User: The target is a NIPSNAP protein from Actinomycetes. Its site spans helices, loops and a strand, mixing acidic and hydrophobic side chains.

Target sequence: MPRTTQLRTYTIKPEMLDAWLGLWHTEIVPLRRAHGFEIGLAWVDREHSRFVWLIAYDGEDGFAAANARYWNSPERERMPLQPEDYLVGSEVRDVEPA

Starting antibody Fv: VH: QVQLVQSGAEVKKPGSSVKVSCKASGGTFNNYKDSWVRQAPGQGLEYLGYIKEEYGKFNYNEKFKGRVTITADKSTSTAYMELSSLRSEDTAVYYCARSILFVKPGEKPSEVWGQGTMVTVSS VL: DVVMTQSPLSLPVTLGQPASISCRSSQSLLHSFGITYLNWFQQRPGQSPRRLIYKVSNRDSGVPDRFSGSGSGTDFTLKISRVEAEDVGVYYCMQVLQGRYTFGQGTKLEIK

This is the structural model for those sequences.
Amino acid sequence: MPRTTQLRTYTIKPEMLDAWLGLWHTEIVPLRRAHGFEIGLAWVDREHSRFVWLIAYDGEDGFAAANARYWNSPERERMPLQPEDYLVGSEVRDVEPA
Amino acid sequence: QVQLVQSGAEVKKPGSSVKVSCKASGGTFNNYKDSWVRQAPGQGLEYLGYIKEEYGKFNYNEKFKGRVTITADKSTSTAYMELSSLRSEDTAVYYCARSILFVKPGEKPSEVWGQGTMVTVSS
Amino acid sequence: DVVMTQSPLSLPVTLGQPASISCRSSQSLLHSFGITYLNWFQQRPGQSPRRLIYKVSNRDSGVPDRFSGSGSGTDFTLKISRVEAEDVGVYYCMQVLQGRYTFGQGTKLEIK
């Protein structure tokens, strides 16, 4: 399968931004990596409470299958993070190297 | 406003299966959670499970392990709940409910419920 | 499994008077980072359920401000400041802990 790279732009509830950043570093990144995802650069725009990051996957089964396994894993189920408690919006776009 | 319309009442024999549909209209959002709840006659509410179609994430109540399957078809805005190996104890009204996952600042969340589908299991 | 116990199971009230419904969980519902997933639902006679309160104390869209929720840990309360005729029905709490969803057994509110 070809490599899939997604640019993810999240609008975060302002009061939850710092908690989101902590959880992303301590919970999301390690688990995504354990599922074979490559985590690229990430940025925060504090003025607009936005978080932008890159995630990629090049395994034979494809991004969609790997993503479903991540979301349905026991580790993700036990994670004390439901996106709807932090996010007010999510935009996901497939991107290519320029 | 999103509206949820469920399929009609069903009468089933023990050992068979039922598949209840829940069609959403009036909304254009992605990132829904579609939940299923049942209520036996004269009894309280019992949670069956949910699907978050955008992620491919699902969750089932362990009581129904192996008997319940929840799916969704985004192209028709329809969620489904299938319950297999039916018993008389499965006689109940089955409800679907939909909530949006991401609520914009200044807005309050909402959860919309279908009208319910009576499933009667009798020999 | 988490058991949710409501009291009272039957609650006759006089129109215009306050009502209070208790919900107790068999284990703490406090998650890491301080979030508690405790919701309240209303089911009027012959109707589908309706969510009133999410995450302990937040009213859903269209819910009158006479409904309020409070509590922490294992003990939670739904209050109606002034009961109206349209409030007749069965009220359920529901918890979510580690992906498990459990309803209380219900409290039937009636006008006496």
């Amino acid at each position: 399968m070809p490599r899939t790279t997604q640019l993810r732009t999240y609008t975060i509830k302002p009061e939850m931004l710092d908690a989101w950043l902590g959880l992303w570093h301590t919970e999301i990144v390690p688990l995504r990596r354990a599922h074979g995802f490559e985590i690229g650069l990430a940025w925060v725009d504090r003025e607009h409470s936005r978080f932008v990051w890159l995630i990629a996957y090049d395994g034979e089964d494809g991004f969609a299958a790997a993503n479903a396994r991540y979301w349905n894993s026991p580790e993700r189920e036990r994670m004390p993070l439901q996106p709807e408690d932090y996010l007010v919006g999510s935009e996901v776009r497939d991107v290519e190297p320029a | 406003q999103v509206q949820l319309v469920q399929s009609g009442a069903e009468v089933k024999k023990p050992g068979s299966s039922v598949k209840v549909s829940c069609k959403a209209s009036g909304g254009t959002f992605n990132n829904y959670k579609d939940s299923w709840v049942r209520q036996a006659p004269g009894q309280g509410l019992e949670y069956l499970g949910y699907i978050k179609e955008e992620y491919g994430k699902f969750n089932y109540n362990e009581k129904f392990k192996g008997r319940v399957t929840i799916t969704a078809d985004k192209s028709t805005s329809t969620a489904y709940m299938e319950l297999s190996s039916l018993r008389s104890e499965d006689t109940a009204v089955y409800y679907c409910a939909r909530s949006i996952l991401f609520v914009k600042p200044g807005e309050k969340p909402s959860e919309v419920w279908g009208q319910g589908t009576m499933v009667t299991v009798s020999s | 499994d988490v058991v949710m116990t409501q009291s009272p199971l039957s609650l006759p009230v006089t129109l215009g008077q306050p009502a209070s419904i208790s919900c107790r969980s068999s284990q703490s519902l406090l998650h890491s980072f301080g979030i508690t997933y405790l919701n309240w639902f209303q089911q009027r006679p012959g109707q589908s359920p309706r969510r009133l309160i999410y995450k302990v104390s937040n009213r859903d869209s269209g819910v009158p401000d006479r409904f309020s929720g409070s509590g922490s840990g294992t003990d939670f309360t739904l209050k109606i400041s002034r009961v109206e005729a349209e409030d007749v029905g069965v009220y359920y709490c529901m918890q979510v802990l580690q992906g498990r969803y459990t309803f209380g057994q219900g409290t039937k509110l009636e006008i006496k």

How should I read the comparisons?

Expert: Every structure and binding outcome here is a prediction, with no experimental measurement behind it. H: and L: mark the antibody's heavy and light chains, target residues have no prefix, and numbering is sequential along each chain. Each step is compared with the reference, the best design so far.

User: The first mutation is D to F at position H:34, in CDR-H1, where the aspartate has no lasting target contact. If the reference acquires it, which way does binding move?

Expert: Downward, the predictions say, so the aspartate stays. Phenylalanine makes no lasting contact either, leaving the drop unexplained by the interface.

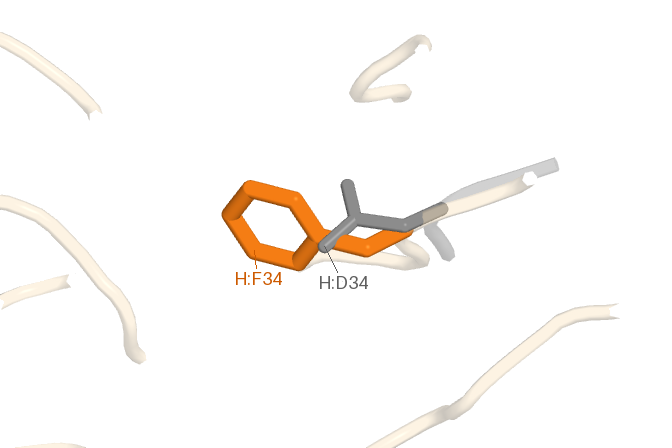
D to F at position H:34, old side chain gray and new orange, with no target residue (blue in close-ups) near enough to draw. Each close-up shows one of several predicted models, with close polar atoms joined by dashes; the discussion ignores those that don't recur across predictions.

User: H:F58, in CDR-H2, makes a backbone hydrogen bond to N72. Claim: F to I at position H:58 gives a better binder. Agree or disagree?

Expert: Disagree; predicted binding is about equal, and the reference stands. Isoleucine keeps the bond, probably because a backbone interaction doesn't require the ring.

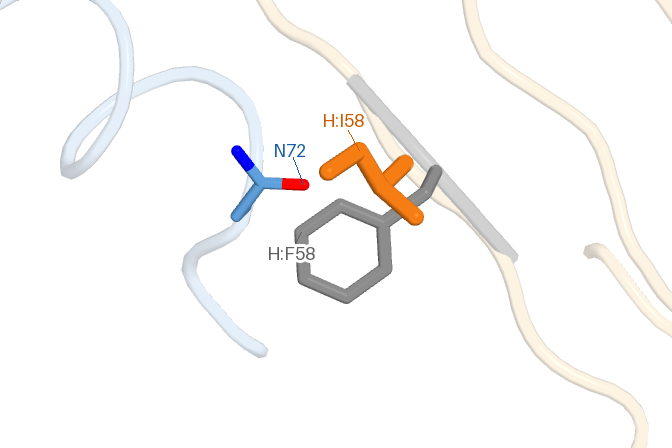
F to I at position H:58, with target N72.

User: Neighbouring H:K57 lies against W71 and N72 and forms a salt bridge with E77. With K to F at position H:57, would binding suffer?

Expert: Yes, predicted binding suffers badly, so lysine stays. Phenylalanine still touches W71 and N72 but cannot pair with E77. The backbone bond from H:G56 to N72 also goes, as does H:F102's contact with P83. The charge pair probably anchors this loop.

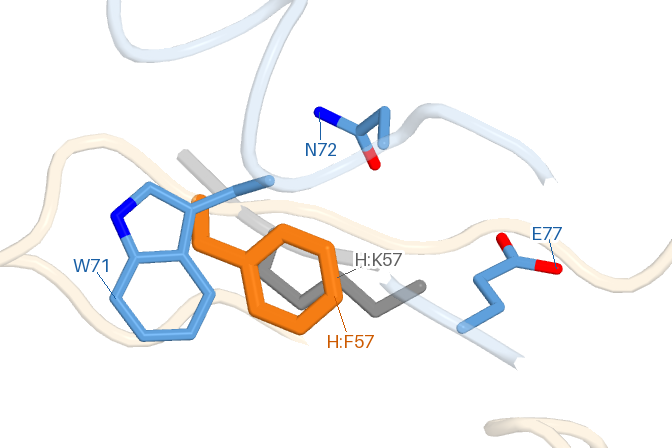
K to F at position H:57, with target W71, N72 and E77.

User: In CDR-H3, H:L101 rests against E84. What is your verdict on L to Y at position H:101: help, hindrance or neither?

Expert: A predicted hindrance, so it is dropped. Tyrosine still meets E84, and the light chain even gains contacts with Q82, D85 and Y86. Those gains don't explain the decline; leucine may simply fit this space better.

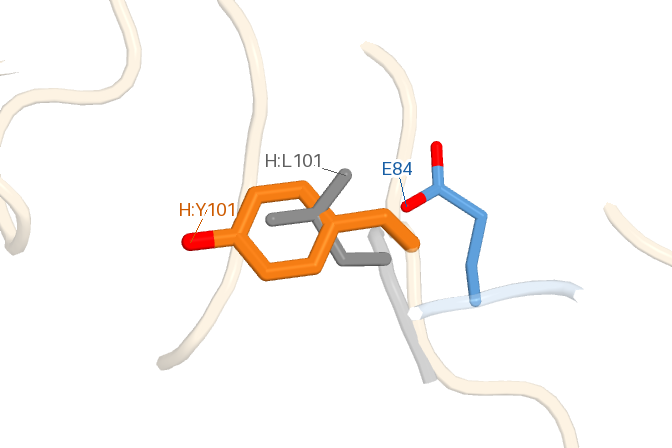
L to Y at position H:101, with target E84.

User: L:I35, in CDR-L1, touches D85. Suppose the reference acquires I to K at position L:35. Where does binding go?

Expert: Probably nowhere; the prediction is flat and the reference unchanged. Lysine lies against D85 without forming a salt bridge, while L:Y37 loses contact with Q82. Nearby opposite charges need not pair.

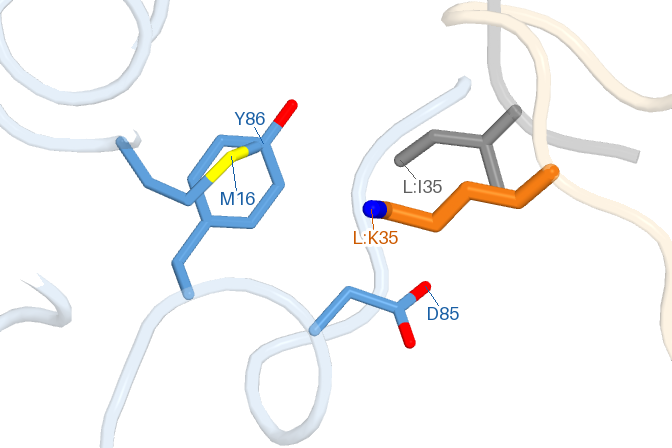
I to K at position L:35, with target M16, D85 and Y86.

User: This step combines V to Y at position H:103 with F to V at position L:33. H:V103, in CDR-H3, grazes V88, while L:F33, in CDR-L1, sits against L23 and P80. Would you agree that this variant binds better?

Expert: I disagree; it is computed to be about equal, and neither mutation is kept. Tyrosine still only grazes V88, and valine keeps P80 but loses L23. Their separate effects cannot be told apart.

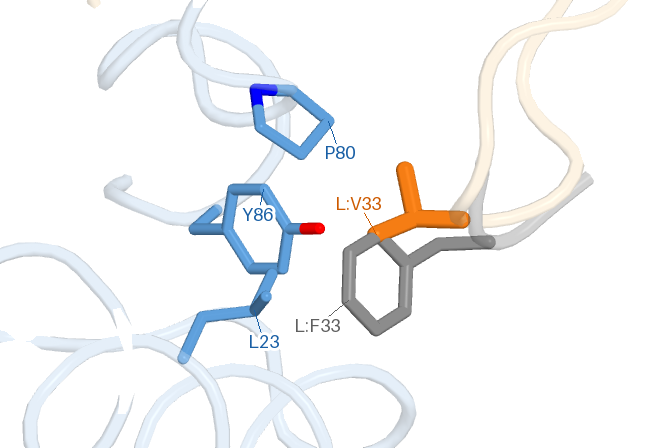
F to V at position L:33, with target L23, P80 and Y86.

User: Back to the leucine resting against E84. Would L to K at position H:101 hurt binding?

Expert: Yes, modelled binding suffers, and leucine remains. Lysine hardly reaches E84 despite its complementary charge, and H:F102 loses contact with S90. With tyrosine also worse, leucine's compact hydrophobic shape seems to matter.

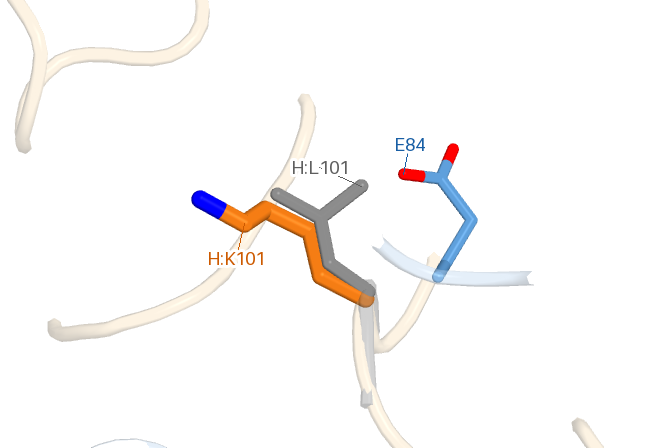
L to K at position H:101, with target E84.

User: H:Y55, in CDR-H2, leans on W71. Is Y to L at position H:55 a help, a hindrance or neither?

Expert: Neither, really, in the predictions, so tyrosine stays. Leucine still leans on W71 and adds backbone hydrogen bonds to N67 and W71. Covering the tryptophan apparently doesn't require an aromatic ring.

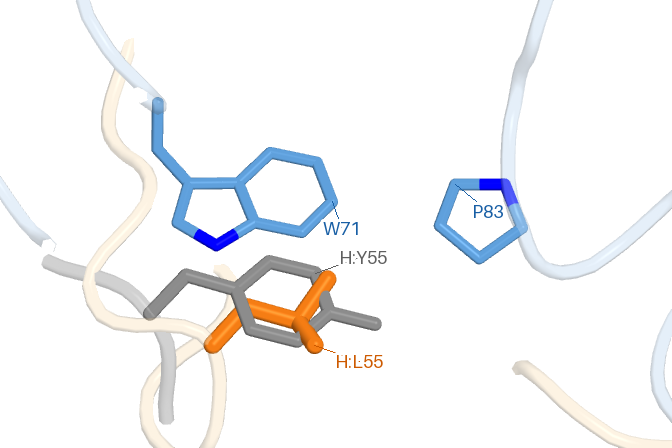
Y to L at position H:55, with target W71 and P83.

User: L:S32, in CDR-L1, only brushes P80. Which direction would binding take with S to R at position L:32?

Expert: Upward, by prediction, and this becomes the reference. Arginine forms a salt bridge with E27, and neighbouring L:F33 gains contact with M79. The likely advantage is a long, positive side chain reaching an acid that serine cannot.

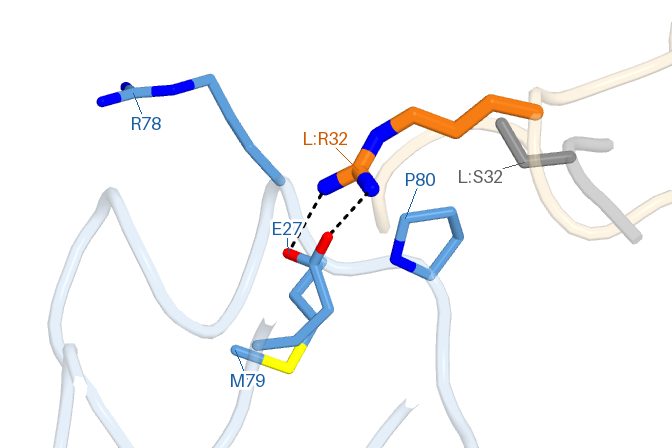
S to R at position L:32, with target E27, R78, M79 and P80.

User: L:F33 now touches L23, E27, M79, P80 and L81. Claim: F to Y at position L:33 beats the reference. Agree or disagree?

Expert: Disagree; expected binding is about the same, so phenylalanine stays. Tyrosine keeps L23, E27 and P80 and hydrogen-bonds to E27, but loses M79 and L81. The polar gain may offset the lost packing.

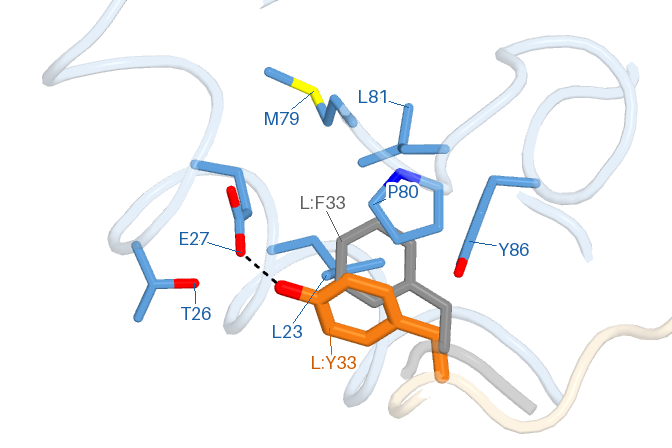
F to Y at position L:33, with target residues including L23, E27, M79, P80 and L81.

User: L:I35 still touches D85. If I to F at position L:35 were made, would binding suffer?

Expert: No, it is predicted to hold steady, and the reference is unchanged. The larger ring reaches M16 and Y86 as well as D85, while L:F33 loses M79. Wider coverage here seems insufficient on its own.

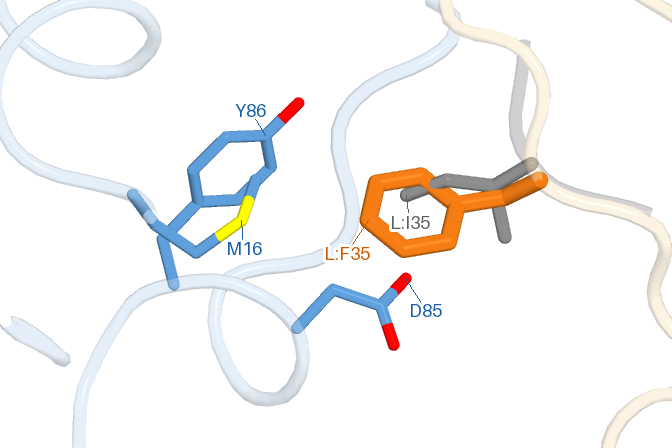
I to F at position L:35, with target M16, D85 and Y86.

User: H:F102, in CDR-H3, nestles against P83, E84, L87, V88, G89 and S90. Your verdict on F to W at position H:102: help, hindrance or neither?

Expert: A hindrance to computed binding, so phenylalanine remains. Tryptophan loses P83 while keeping the others. Its bulkier double ring probably matches this surface less well.

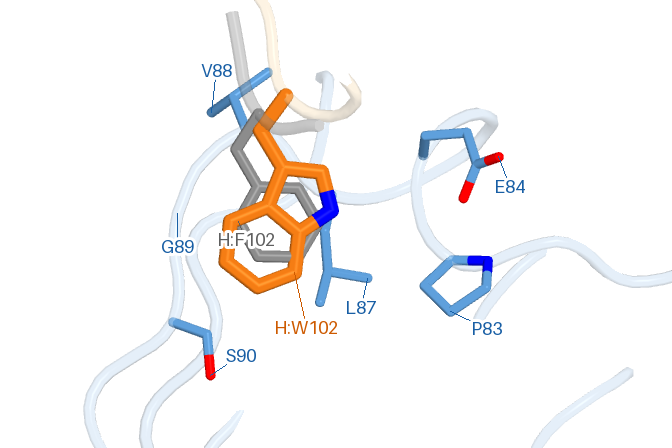
F to W at position H:102, with target P83, E84 and L87 through S90.

User: H:N30, in CDR-H1, has no stable target contact. If the reference takes N to K at position H:30, how does binding move?

Expert: It stays about flat in the predictions, and the mutation is set aside. Lysine finds no stable partner either, which probably makes its charge unimportant. L:F33 loses M79, at little apparent cost.

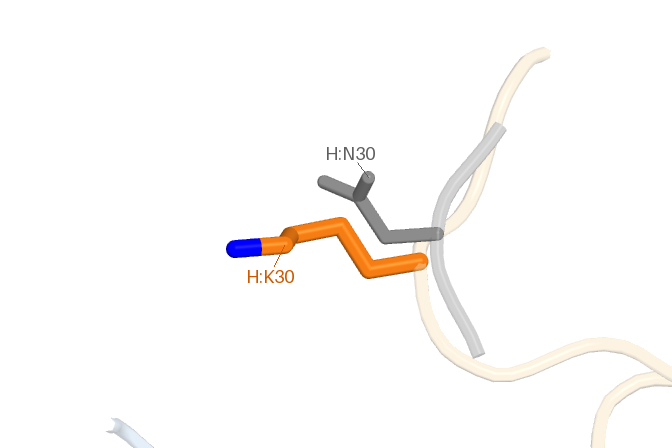
N to K at position H:30, with no target residue near enough to draw.

User: L:H31, in CDR-L1, sits against P80. Suppose I claim that H to Y at position L:31 improves binding. Do you agree?

Expert: I disagree; it is predicted to bind worse and is dropped. Tyrosine keeps P80, but L:F33 loses M79 and L81, and H:F102 loses G89. The larger ring may disturb how the surrounding interface settles.

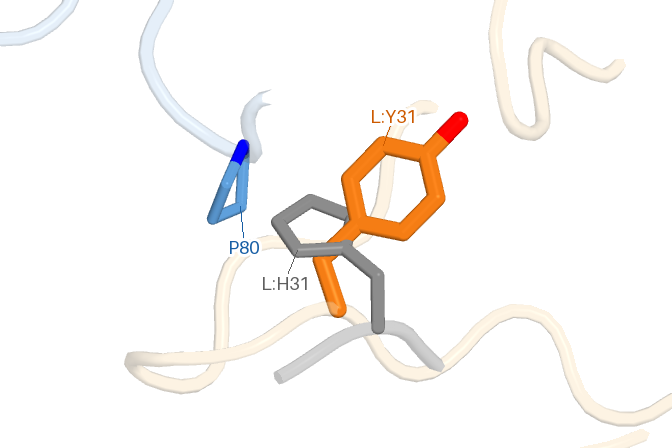
H to Y at position L:31, with target P80.

User: Take H to N at position L:31 together with I to F at position L:35. The histidine touches P80 and the isoleucine D85. Would binding suffer?

Expert: No, predicted binding actually improves, and both mutations enter the reference. Asparagine keeps P80, phenylalanine covers D85 and Y86, and L:R32 gains contact with P80. The phenylalanine alone changes little, so a smaller residue at L:31 may help the loop settle. Asparagine is never tried alone, however, and the gain may need both.

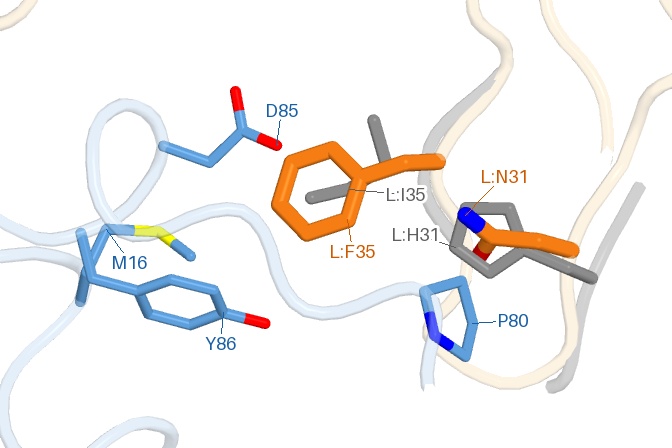
H to N at position L:31 and I to F at position L:35, with target M16, P80, D85 and Y86.

User: H:N31, in CDR-H1, just skims S90. Would you call N to Y at position H:31 a help, a hindrance or neither?

Expert: A help, as modelled, and it joins the reference. Tyrosine both lies against S90 and hydrogen-bonds to it, probably because it spans a gap that asparagine leaves open.

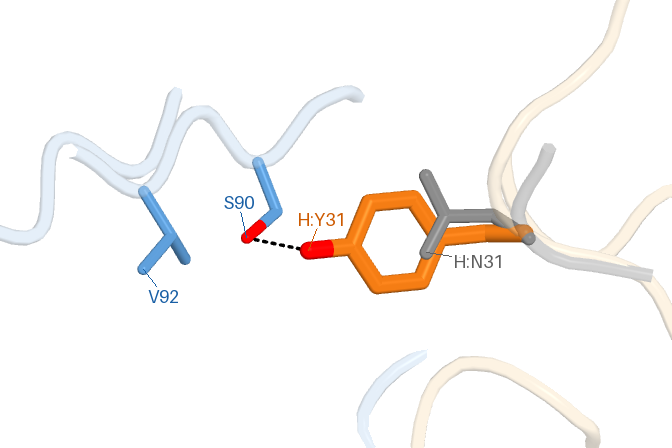
N to Y at position H:31, with target S90 and V92.

User: Which design is best overall?

Expert: The current reference, predicted to bind far better than the start, with a confidently modelled interface. It carries S to R at position L:32, H to N at position L:31, I to F at position L:35 and N to Y at position H:31.

Final design: VH: QVQLVQSGAEVKKPGSSVKVSCKASGGTFNYYKDSWVRQAPGQGLEYLGYIKEEYGKFNYNEKFKGRVTITADKSTSTAYMELSSLRSEDTAVYYCARSILFVKPGEKPSEVWGQGTMVTVSS VL: DVVMTQSPLSLPVTLGQPASISCRSSQSLLNRFGFTYLNWFQQRPGQSPRRLIYKVSNRDSGVPDRFSGSGSGTDFTLKISRVEAEDVGVYYCMQVLQGRYTFGQGTKLEIK

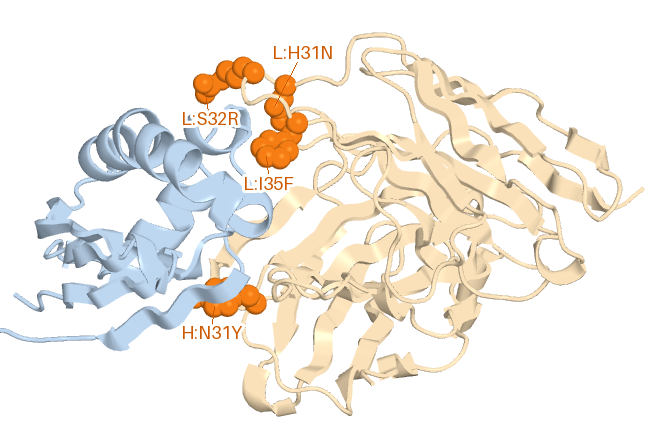
The final complex, target pale blue and binder pale orange, with side chains that differ from the start as orange spheres.

User: What does this target want from a binder?

Expert: The predictions favor positive side chains placed where they can pair with its acids, notably H:K57 with E77 and L:R32 with E27. H:K52 with E84 and L:K55 with D85 fit that pattern, though neither is varied.

They also favor well-sized packing residues: phenylalanine at H:102 along the stretch from P83 to S90, leucine at H:101, and tyrosine at H:31 reaching S90. In CDR-L1, they prefer small, polar L:N31 combined with aromatic L:F35, while L:F33 covers the hydrophobic patch around P80. Leucine at H:55, isoleucine at H:58 and tyrosine at L:33 are tolerated.

They disfavor trading the charge at H:57 or H:34 for phenylalanine, enlarging the rings at H:102 or L:31, and putting tyrosine or lysine at H:101. Added positive charge that finds no salt bridge brings no predicted gain.